# Antibody Fv variants against UPF0434 protein IP80_09120

The target is the bacterial UPF0434 protein IP80_09120: MSLDHRLIDLLVCPVCKGPLEMHRDAEQRPTALVCPADRLAFPLRDGIPVMLESEARPLDGPAAA

Starting Fv, with heavy (HC) and light (LC) chains each numbered sequentially: VH: QVQLLQSGAELVRPGSSVKISCKASGYTFTDHNIHWVKQRPGQGLEWIGQINLRLDRTHYNGNFRDKATLTADKSSSTAYMHLSSLTSEDSAVYFCARLDRRRLALDYWGQGTLVTVSA VL: DIQMTQSPASLSVSVGETVTITCRASENISSYLIWYQQKQGKSPQLLVYAADNLADGVPSRFSGSGSGTQYSLKINSLQSEDFGSYYCQHVYLGLITFGAGTKLEIK

A model of the two together, with the target as the first chain:
Amino acid sequence: MSLDHRLIDLLVCPVCKGPLEMHRDAEQRPTALVCPADRLAFPLRDGIPVMLESEARPLDGPAAA
Amino acid sequence: QVQLLQSGAELVRPGSSVKISCKASGYTFTDHNIHWVKQRPGQGLEWIGQINLRLDRTHYNGNFRDKATLTADKSSSTAYMHLSSLTSEDSAVYFCARLDRRRLALDYWGQGTLVTVSA
Amino acid sequence: DIQMTQSPASLSVSVGETVTITCRASENISSYLIWYQQKQGKSPQLLVYAADNLADGVPSRFSGSGSGTQYSLKINSLQSEDFGSYYCQHVYLGLITFGAGTKLEIK
């Protein structure tokens, strides 16, 4: 947990260089790093963040409605 | 230094449309999203939507999806909001504001554009 | 949708008093809660970002606090230039919701 926290603090959005938020599932397991400014979700694969624009998923969430 | 300068007041009839401009200066235009906010007289702030100038993507408050269209001209560092099918409910001051990508806050605001829709 | 309830809606106070304005979310939200000041006839101005960080040039008599569902803006030793309206703002995945506002009137 502490190693993941320190790693996350060093990461920025590869698009805007802005801050990221850790997104978690109902069991509090990390699922994605989200850039709020760009509304992009970057996946975790085997617990490793994939910080590539080509791997990002745009967020088209219900809050937009 | 950073400045958002909006176009002047509009007095228009119901059913028409308007296009409000927001000219940015003092920073690299594509580095920060532009947000638009409505304020009816004596009322609070209502978020309309935003344009991401780096990704060329827009997102809207659902209440404005059929009302507002956000565009920009990167060569002139100018953002635009088009409001269509105007009614008296659209009479308001409209602000543009810059989202600081690090603070995730609207750190600089335009002076506002008054739109009055009168029969 | 996350609802933001800002209270009080209005307040009439004297110079020198201490004021607290609250903003409550219907669900836990991130600490990206923002406070703005809007003086009569002017554009809003950023006061506080990320719940408790003062924006540049904001006097130290202003402070923000809170987490989860409850956030507050406190003004110590109120000055005559502090009258106007105050708005909280939440950002959810880059989308913005404003509180209804608090009108602060100076007696």
């Amino acid at each position: 947990m502490s190693l993941d926290h320190r790693l996350i603090d060093l990461l920025v959005c590869p698009v805007c260089k802005g801050p990221l938020e850790m997104h978690r599932d109902a069991e509090q397991r990390p699922t994605a790093l989200v850039c709020p400014a760009d509304r992009l979700a970057f996946p975790l694969r085997d617990g490793i963040p994939v910080m590539l624009e080509s791997e990002a998923r745009p967020l088209d969430g219900p809050a937009a409605a | 230094q950073v400045q958002l300068l909006q176009s002047g007041a509009e007095l228009v009839r119901p059913g028409s449309s308007v296009k409000i401009s927001c000219k940015a200066s003092g920073y690299t235009f594509t580095d920060h999203n532009i947000h638009w906010v409505k304020q009816r007289p004596g009322q609070g702030l209502e978020w309309i939507g935003q344009i991401n100038l780096r990704l060329d993507r827009t997102h809207y408050n659902g209440n404005f999806r059929d009302k507002a269209t956000l565009t920009a001209d990167k060569s002139s560092s100018t953002a635009y909001m088009h409001l269509s099918s105007l009614t008296s409910e659209d009479s308001a001051v409209y602000f543009c504001a810059r989202l600081d990508r690090r603070r995730l806050a609207l750190d600089y605001w335009g002076q506002g554009t008054l739109v009055t829709v009168s029969a | 949708d996350i609802q933001m309830t800002q209270s009080p809606a209005s307040l009439s106070v004297s110079v020198g008093e201490t004021v607290t304005i609250t903003c409550r979310a219907s669900e836990n939200i991130s600490s990206y809660l923002i406070w703005y000041q809007q003086k009569q006839g002017k554009s809003p101005q950023l006061l506080v970002y990320a719940a408790d960080n003062l924006a540049d040039g904001v006097p130290s008599r202003f402070s923000g606090s809170g987490s989860g569902t409850q956030y507050s803006l406190k003004i110590n030793s109120l000055q005559s230039e502090d009258f106007g309206s105050y708005y909280c703002q939440h950002v959810y995945l880059g989308l913005i919701t404003f509180g209804a506002g608090t009108k602060l009137e100076i007696k």

All structures and binding effects described here are predicted by computation, and none has been measured experimentally.

## Round 1: HC L55P

The HC L55P change is predicted to be damaging. In the starting design, HC Leu55 in CDR-H2 rests against target Val15, Asp38 and Leu40, whereas the proline variant yields no reliable binding pose. Proline has less reach and restricts the backbone, so it may both withdraw nonpolar contact and distort the loop.

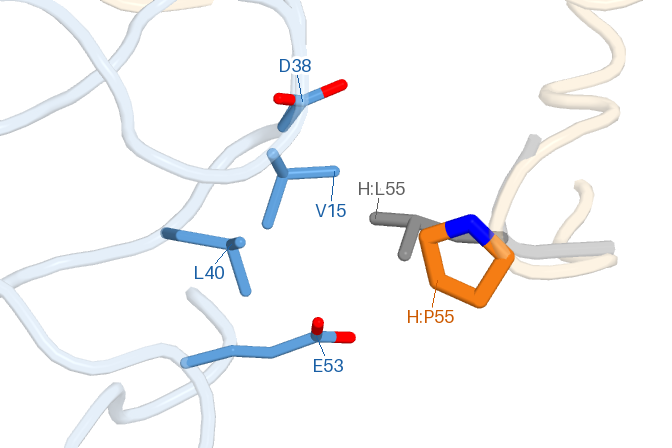
HC L55P overlaid on the earlier design's pose near target Val15, Asp38, Leu40 and Glu53, with the old side chain gray, the new one orange and target residues blue. In every panel, a dashed line is a polar contact in that particular model; only those that persist from model to model count as bonds in the text.

## Round 2: HC R101Y and LC L93F

Together, HC R101Y and LC L93F are disfavored by the calculation. HC Arg101 in CDR-H3 originally lies against target Cys16 and hydrogen-bonds to its backbone. LC Leu93 in CDR-L3 touches target Leu59 and bonds through its own backbone to target Arg39. With both aromatic replacements, the model cannot place the antibody reliably, and neither change can be blamed alone.

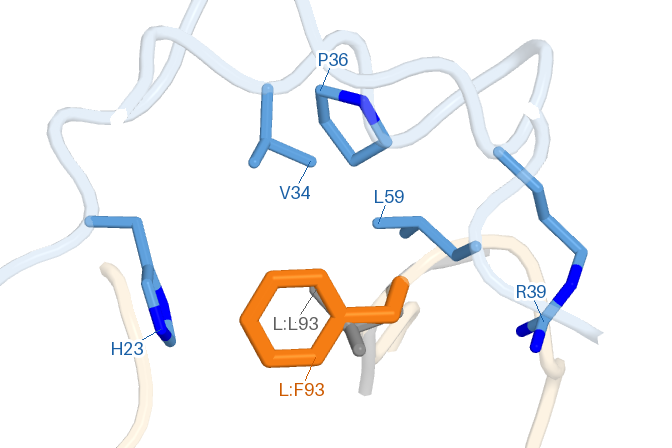
LC L93F with target His23, Val34, Pro36, Arg39 and Leu59.

## Round 3: HC R101K

With HC R101K, the modelled interaction gets much stronger. Lysine gives up arginine's hydrogen bond to the target Cys16 backbone, but stays against that residue, adds contact with target Ala37 and forms a salt bridge with target Asp38. Its compact charged tip seems better placed to meet the carboxylate, apparently outweighing the loss of contact between HC Leu55 and target Val15. This variant becomes the current lead.

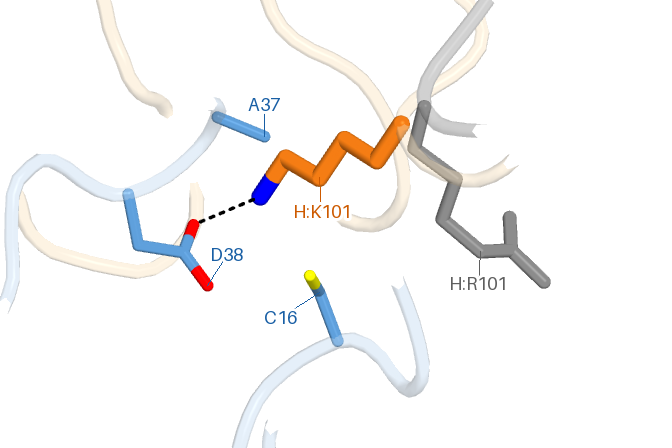
HC R101K with target Cys16, Ala37 and Asp38.

## Round 4: LC Y32Q

LC Y32Q is predicted to be tolerated, with no clear gain. In the current lead, LC Tyr32 in CDR-L1 leans on target Pro19. Glutamine makes no lasting contact, and LC Leu95 also loses touch with target Arg39. The ring's contact with the proline therefore appears dispensable, although the change is not kept.

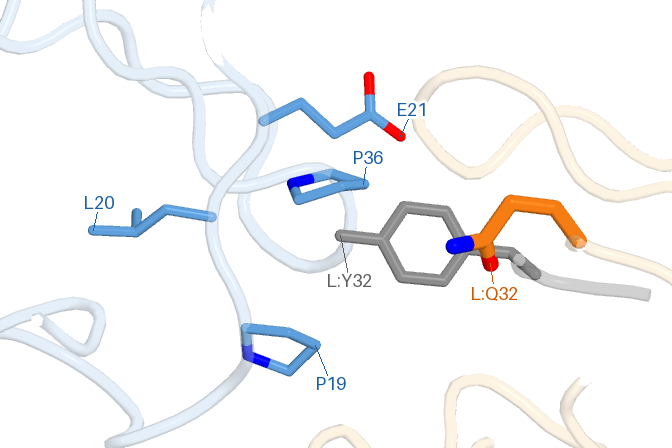
LC Y32Q with target Pro19, Leu20, Glu21 and Pro36.

## Round 5: HC N52G

HC N52G makes the antibody much less likely to bind, by the model. HC Asn52 in CDR-H2 hydrogen-bonds to target Asp38, and the glycine variant has no dependable pose. An amide is a good donor to a carboxylate, so the penalty plausibly reflects removal of that bond, perhaps together with a looser loop.

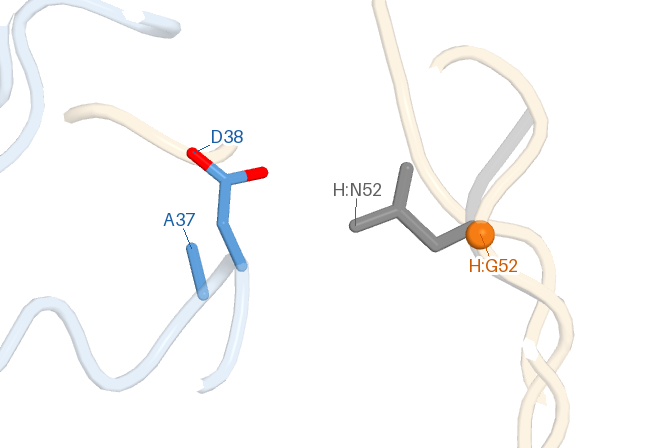
HC N52G with target Ala37 and Asp38.

## Round 6: LC Y32L

The calculation strongly disfavors LC Y32L. Whereas tyrosine lies against target Pro19, leucine only grazes target Glu21, and the antibody shifts on the target. Losing the proline contact cannot be the whole explanation, because glutamine loses it without penalty. A branched, wholly nonpolar side chain may be poorly suited to a position near an acid.

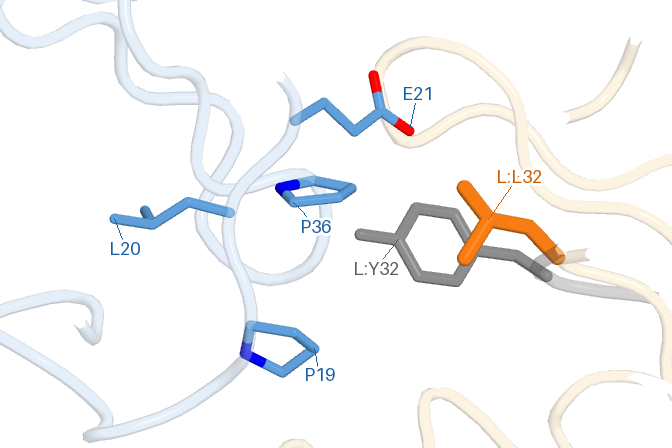
LC Y32L with target Pro19, Leu20, Glu21 and Pro36.

## Round 7: LC L95E

LC L95E is predicted to be advantageous. LC Leu95 in CDR-L3 sits against target Arg39, while the glutamate only brushes it. An acid near an arginine could offer electrostatic attraction, but no salt bridge appears, so the contacts leave the gain largely unexplained. The change joins HC R101K in the current lead.

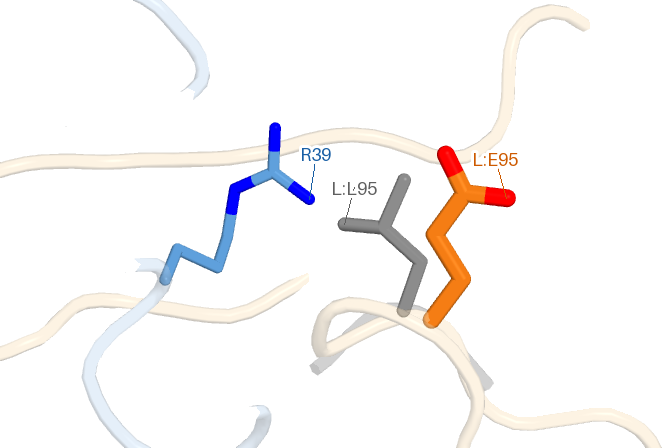
LC L95E with target Arg39.

## Round 8: HC R54K and LC L93G

Combining HC R54K with LC L93G makes binding more likely, by the model. HC Arg54 in the current lead touches target Val15 and forms a salt bridge with target Glu53, whereas lysine holds no persistent contact. At LC position 93, glycine gives up leucine's packing against target His23 and Leu59, retains the backbone hydrogen bond to target Arg39 and adds one to target Glu21.

Next to it, LC Tyr92 settles against target Glu21 and His23, while LC Gly94 loses its backbone bond to target Pro36. Glycine may let CDR-L3 adopt a better fit, although the benefit cannot be assigned to either change separately. Both are carried forward.

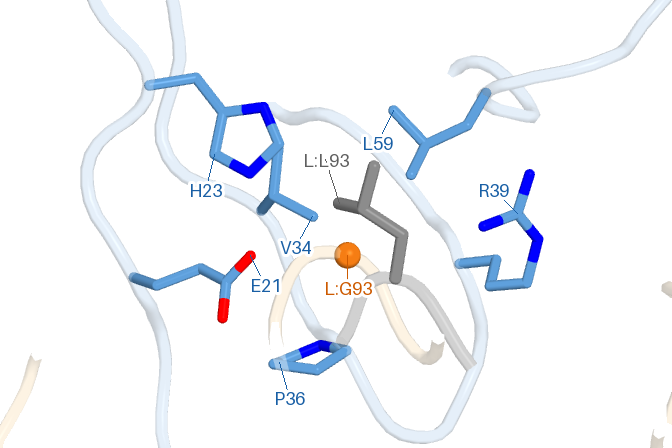
LC L93G with target Glu21, His23, Val34, Pro36, Arg39 and Leu59.

## Round 9: LC Y92G

After LC Y92G, the modelled interaction is about as strong as before. The tyrosine's packing on target Glu21 and His23 gives way to faint glycine contacts with target Glu21, Pro36 and Arg39. Elsewhere, HC Ile51 meets target Ala63, HC Asp56 forms a backbone hydrogen bond with that same residue, and HC Arg57 bonds to the target Asp60 backbone. These additions may offset the missing ring. The current lead retains tyrosine.

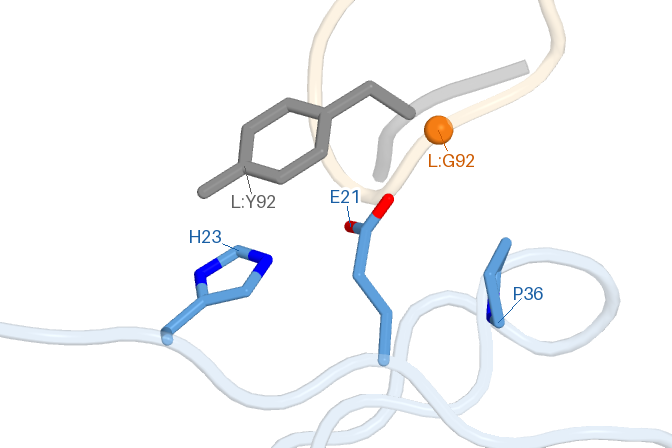
LC Y92G with target Glu21, His23 and Pro36.

## Round 10: HC H32Y and LC S31D

The pair HC H32Y and LC S31D is neither favored nor disfavored by the calculation. These positions, in CDR-H1 and CDR-L1, make no sustained contact with the target before or after substitution. The larger ring and added charge presumably have nothing to engage, and neither is adopted.

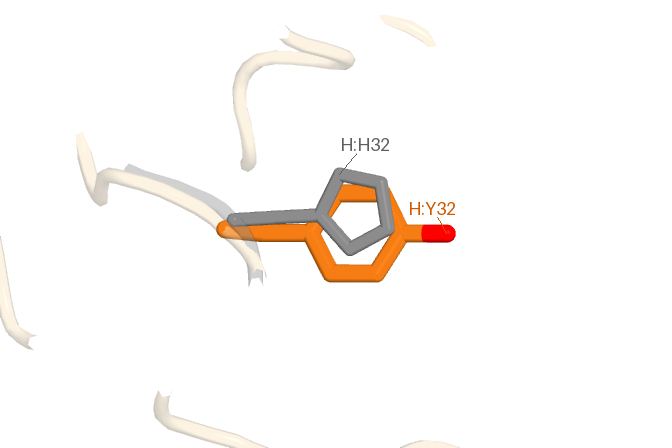
HC H32Y, with no target residue near enough to be drawn.

## Round 11: HC L104E

HC L104E is predicted to be severely damaging. HC Leu104 in CDR-H3 covers a nonpolar patch formed by target Pro19, Pro36 and Ala37; with glutamate, no credible pose emerges. A carboxylate here would have to shed water without finding a compensating charge, which probably accounts for the result.

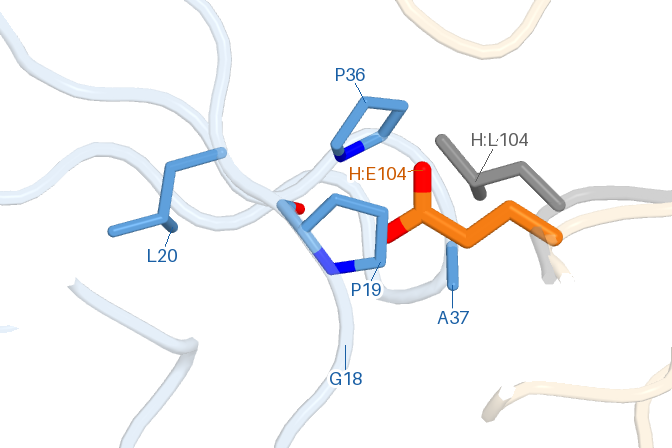
HC L104E overlaid on the earlier design's pose, with target Gly18, Pro19, Leu20, Pro36 and Ala37.

## Round 12: LC G94S

The modelled interaction becomes much weaker with LC G94S. Glycine only skims target Pro36 and Arg39, whereas serine hydrogen-bonds to Arg39 through both backbone and side chain. However, LC Gly93 loses its own bond to that arginine, and LC Tyr92 leaves target His23. The loop may depend on glycine's conformational freedom, so that new bonds come at the expense of a better arrangement.

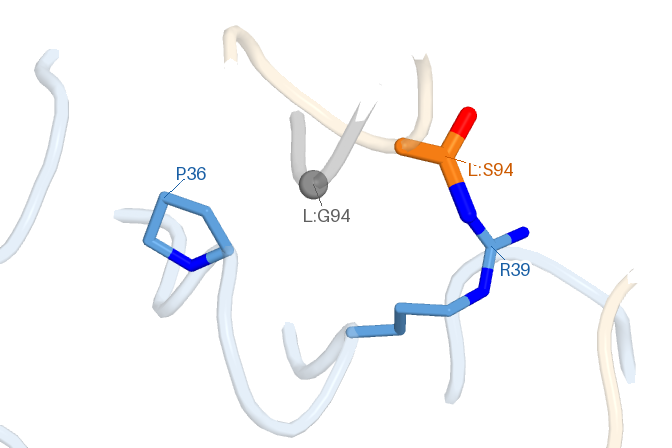
LC G94S with target Pro36 and Arg39.

## Round 13: HC R57L and LC G93P

A variant carrying HC R57L and LC G93P is far less likely to bind, by the model. HC Arg57 packs against target Pro58, and the LC Gly93 backbone bonds to target Glu21 and Arg39; neither replacement maintains a contact. HC Leu55 regains target Val15, and LC Tyr32 trades target Pro19 for Pro36 and a hydrogen bond to Glu21, evidently without making up the loss. Proline's rigidity and lack of an amide hydrogen could disrupt the backbone bonding, but the two changes are not separated here.

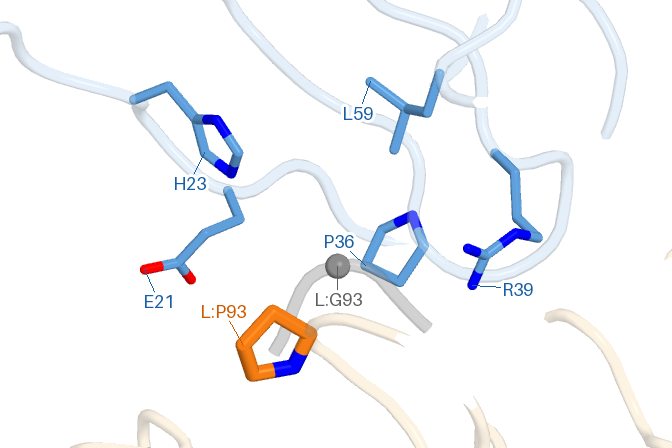
LC G93P with target Glu21, His23, Pro36, Arg39 and Leu59.

## Round 14: LC S31D

On its own, LC S31D is predicted to be tolerated but brings no advantage. Neither serine nor aspartate steadily engages the target. This agrees with round 10 and suggests that its neutral result does not conceal opposing effects. The current lead is unchanged.

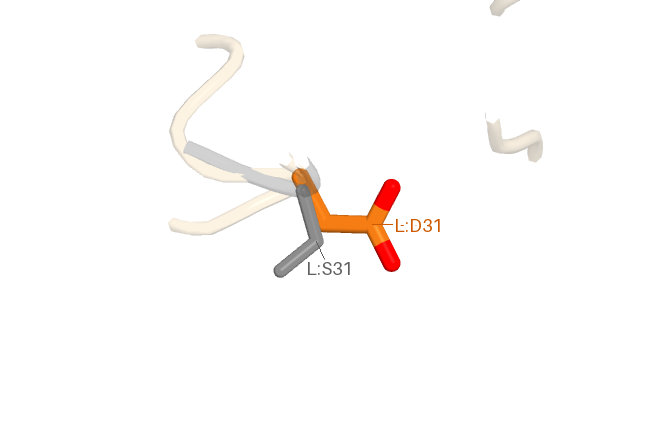
LC S31D, with no target residue in drawing range.

## Round 15: LC I96V

By the model, LC I96V leaves the likelihood of binding essentially unchanged. Although the position belongs to CDR-L3, neither residue has a stable target contact. Valine preserves the branched, nonpolar character and probably disturbs the loop little. Isoleucine stays.

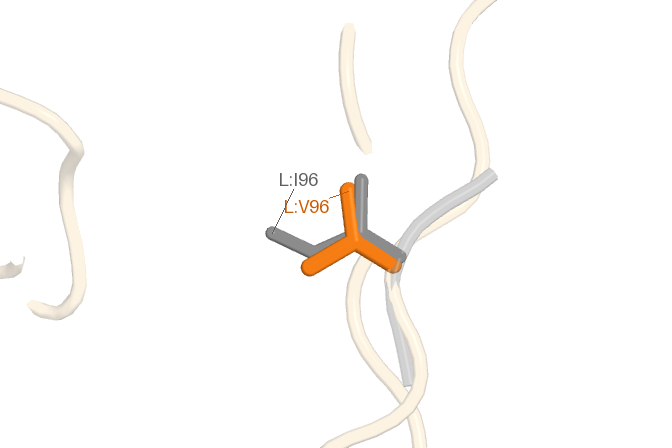
LC I96V, with no target residue close enough to show.

## Round 16: LC G93F

LC G93F is disfavored by the calculation. Phenylalanine packs against target His23, Val34 and Leu59 and keeps the backbone bond to target Arg39, while LC Gly94 recovers its bond to target Pro36. In exchange, position 93 no longer bonds to target Glu21, and LC Tyr92 loses target Glu21 and His23. The pattern resembles the earlier one with leucine, suggesting that bulk here works against the fit that glycine allows.

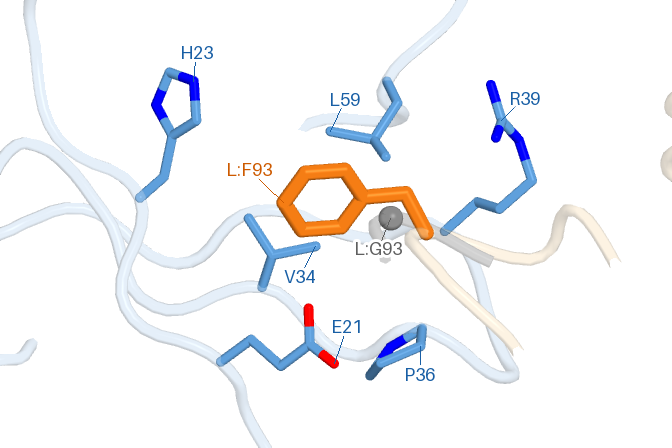
LC G93F with target Glu21, His23, Val34, Pro36, Arg39 and Leu59.

## Round 17: HC N33R and HC R57Y

Introducing HC N33R with HC R57Y is predicted to be highly damaging. In the current lead, HC Asn33 in CDR-H1 hydrogen-bonds to the target Ala37 backbone, and HC Arg57 lies against target Pro58. The variant has no trustworthy pose. A long arginine may not fit where the short amide does, and tyrosine may not reproduce the flexible contact at position 57, but their individual effects are unknown.

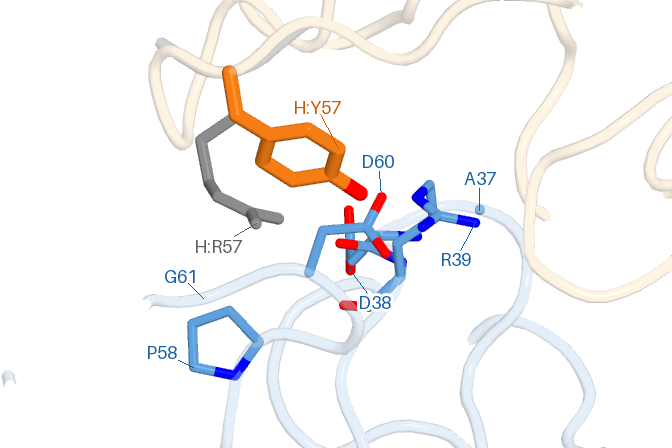
HC R57Y overlaid on the earlier design's pose, with target Ala37, Asp38, Arg39, Pro58, Asp60 and Gly61.

## The resulting design and the target's preferences

The best design is that of round 8, carrying HC R54K, HC R101K, LC L93G and LC L95E. By the model, it is far more likely to bind than the starting Fv, although its interface is predicted with only moderate certainty.

Final sequence: VH: QVQLLQSGAELVRPGSSVKISCKASGYTFTDHNIHWVKQRPGQGLEWIGQINLKLDRTHYNGNFRDKATLTADKSSSTAYMHLSSLTSEDSAVYFCARLDKRRLALDYWGQGTLVTVSA VL: DIQMTQSPASLSVSVGETVTITCRASENISSYLIWYQQKQGKSPQLLVYAADNLADGVPSRFSGSGSGTQYSLKINSLQSEDFGSYYCQHVYGGEITFGAGTKLEIK

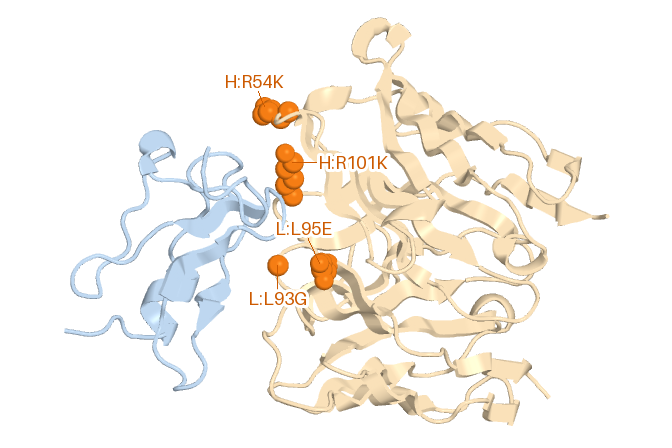
The final complex, with the target pale blue, the binder pale orange and side chains that differ from the start as orange spheres.

The predictions favor a binder centered on the target segment from Pro36 to Arg39. Target Asp38 is best served by a short hydrogen-bond donor, HC Asn52, and a positive partner, HC Lys101. The patch of target Pro19, Pro36 and Ala37 suits a nonpolar side chain such as HC Leu104, and HC Leu55 provides similar cover at target Leu40. HC Asn33 and Arg57 also contribute contacts and are prudent to retain, though neither is tested alone.

Around target Glu21 and Arg39, the predictions favor a flexible CDR-L3, with glycines at LC positions 93 and 94 and glutamate at 95. LC Tyr92 appears replaceable, LC position 32 accepts tyrosine or glutamine, and the changes tried at HC 32, LC 31 and LC 96 matter little. The calculations argue against glycine at HC 52, proline at HC 55, an acid at HC 104, leucine at LC 32, and larger residues in place of the two CDR-L3 glycines, even when these make new contacts.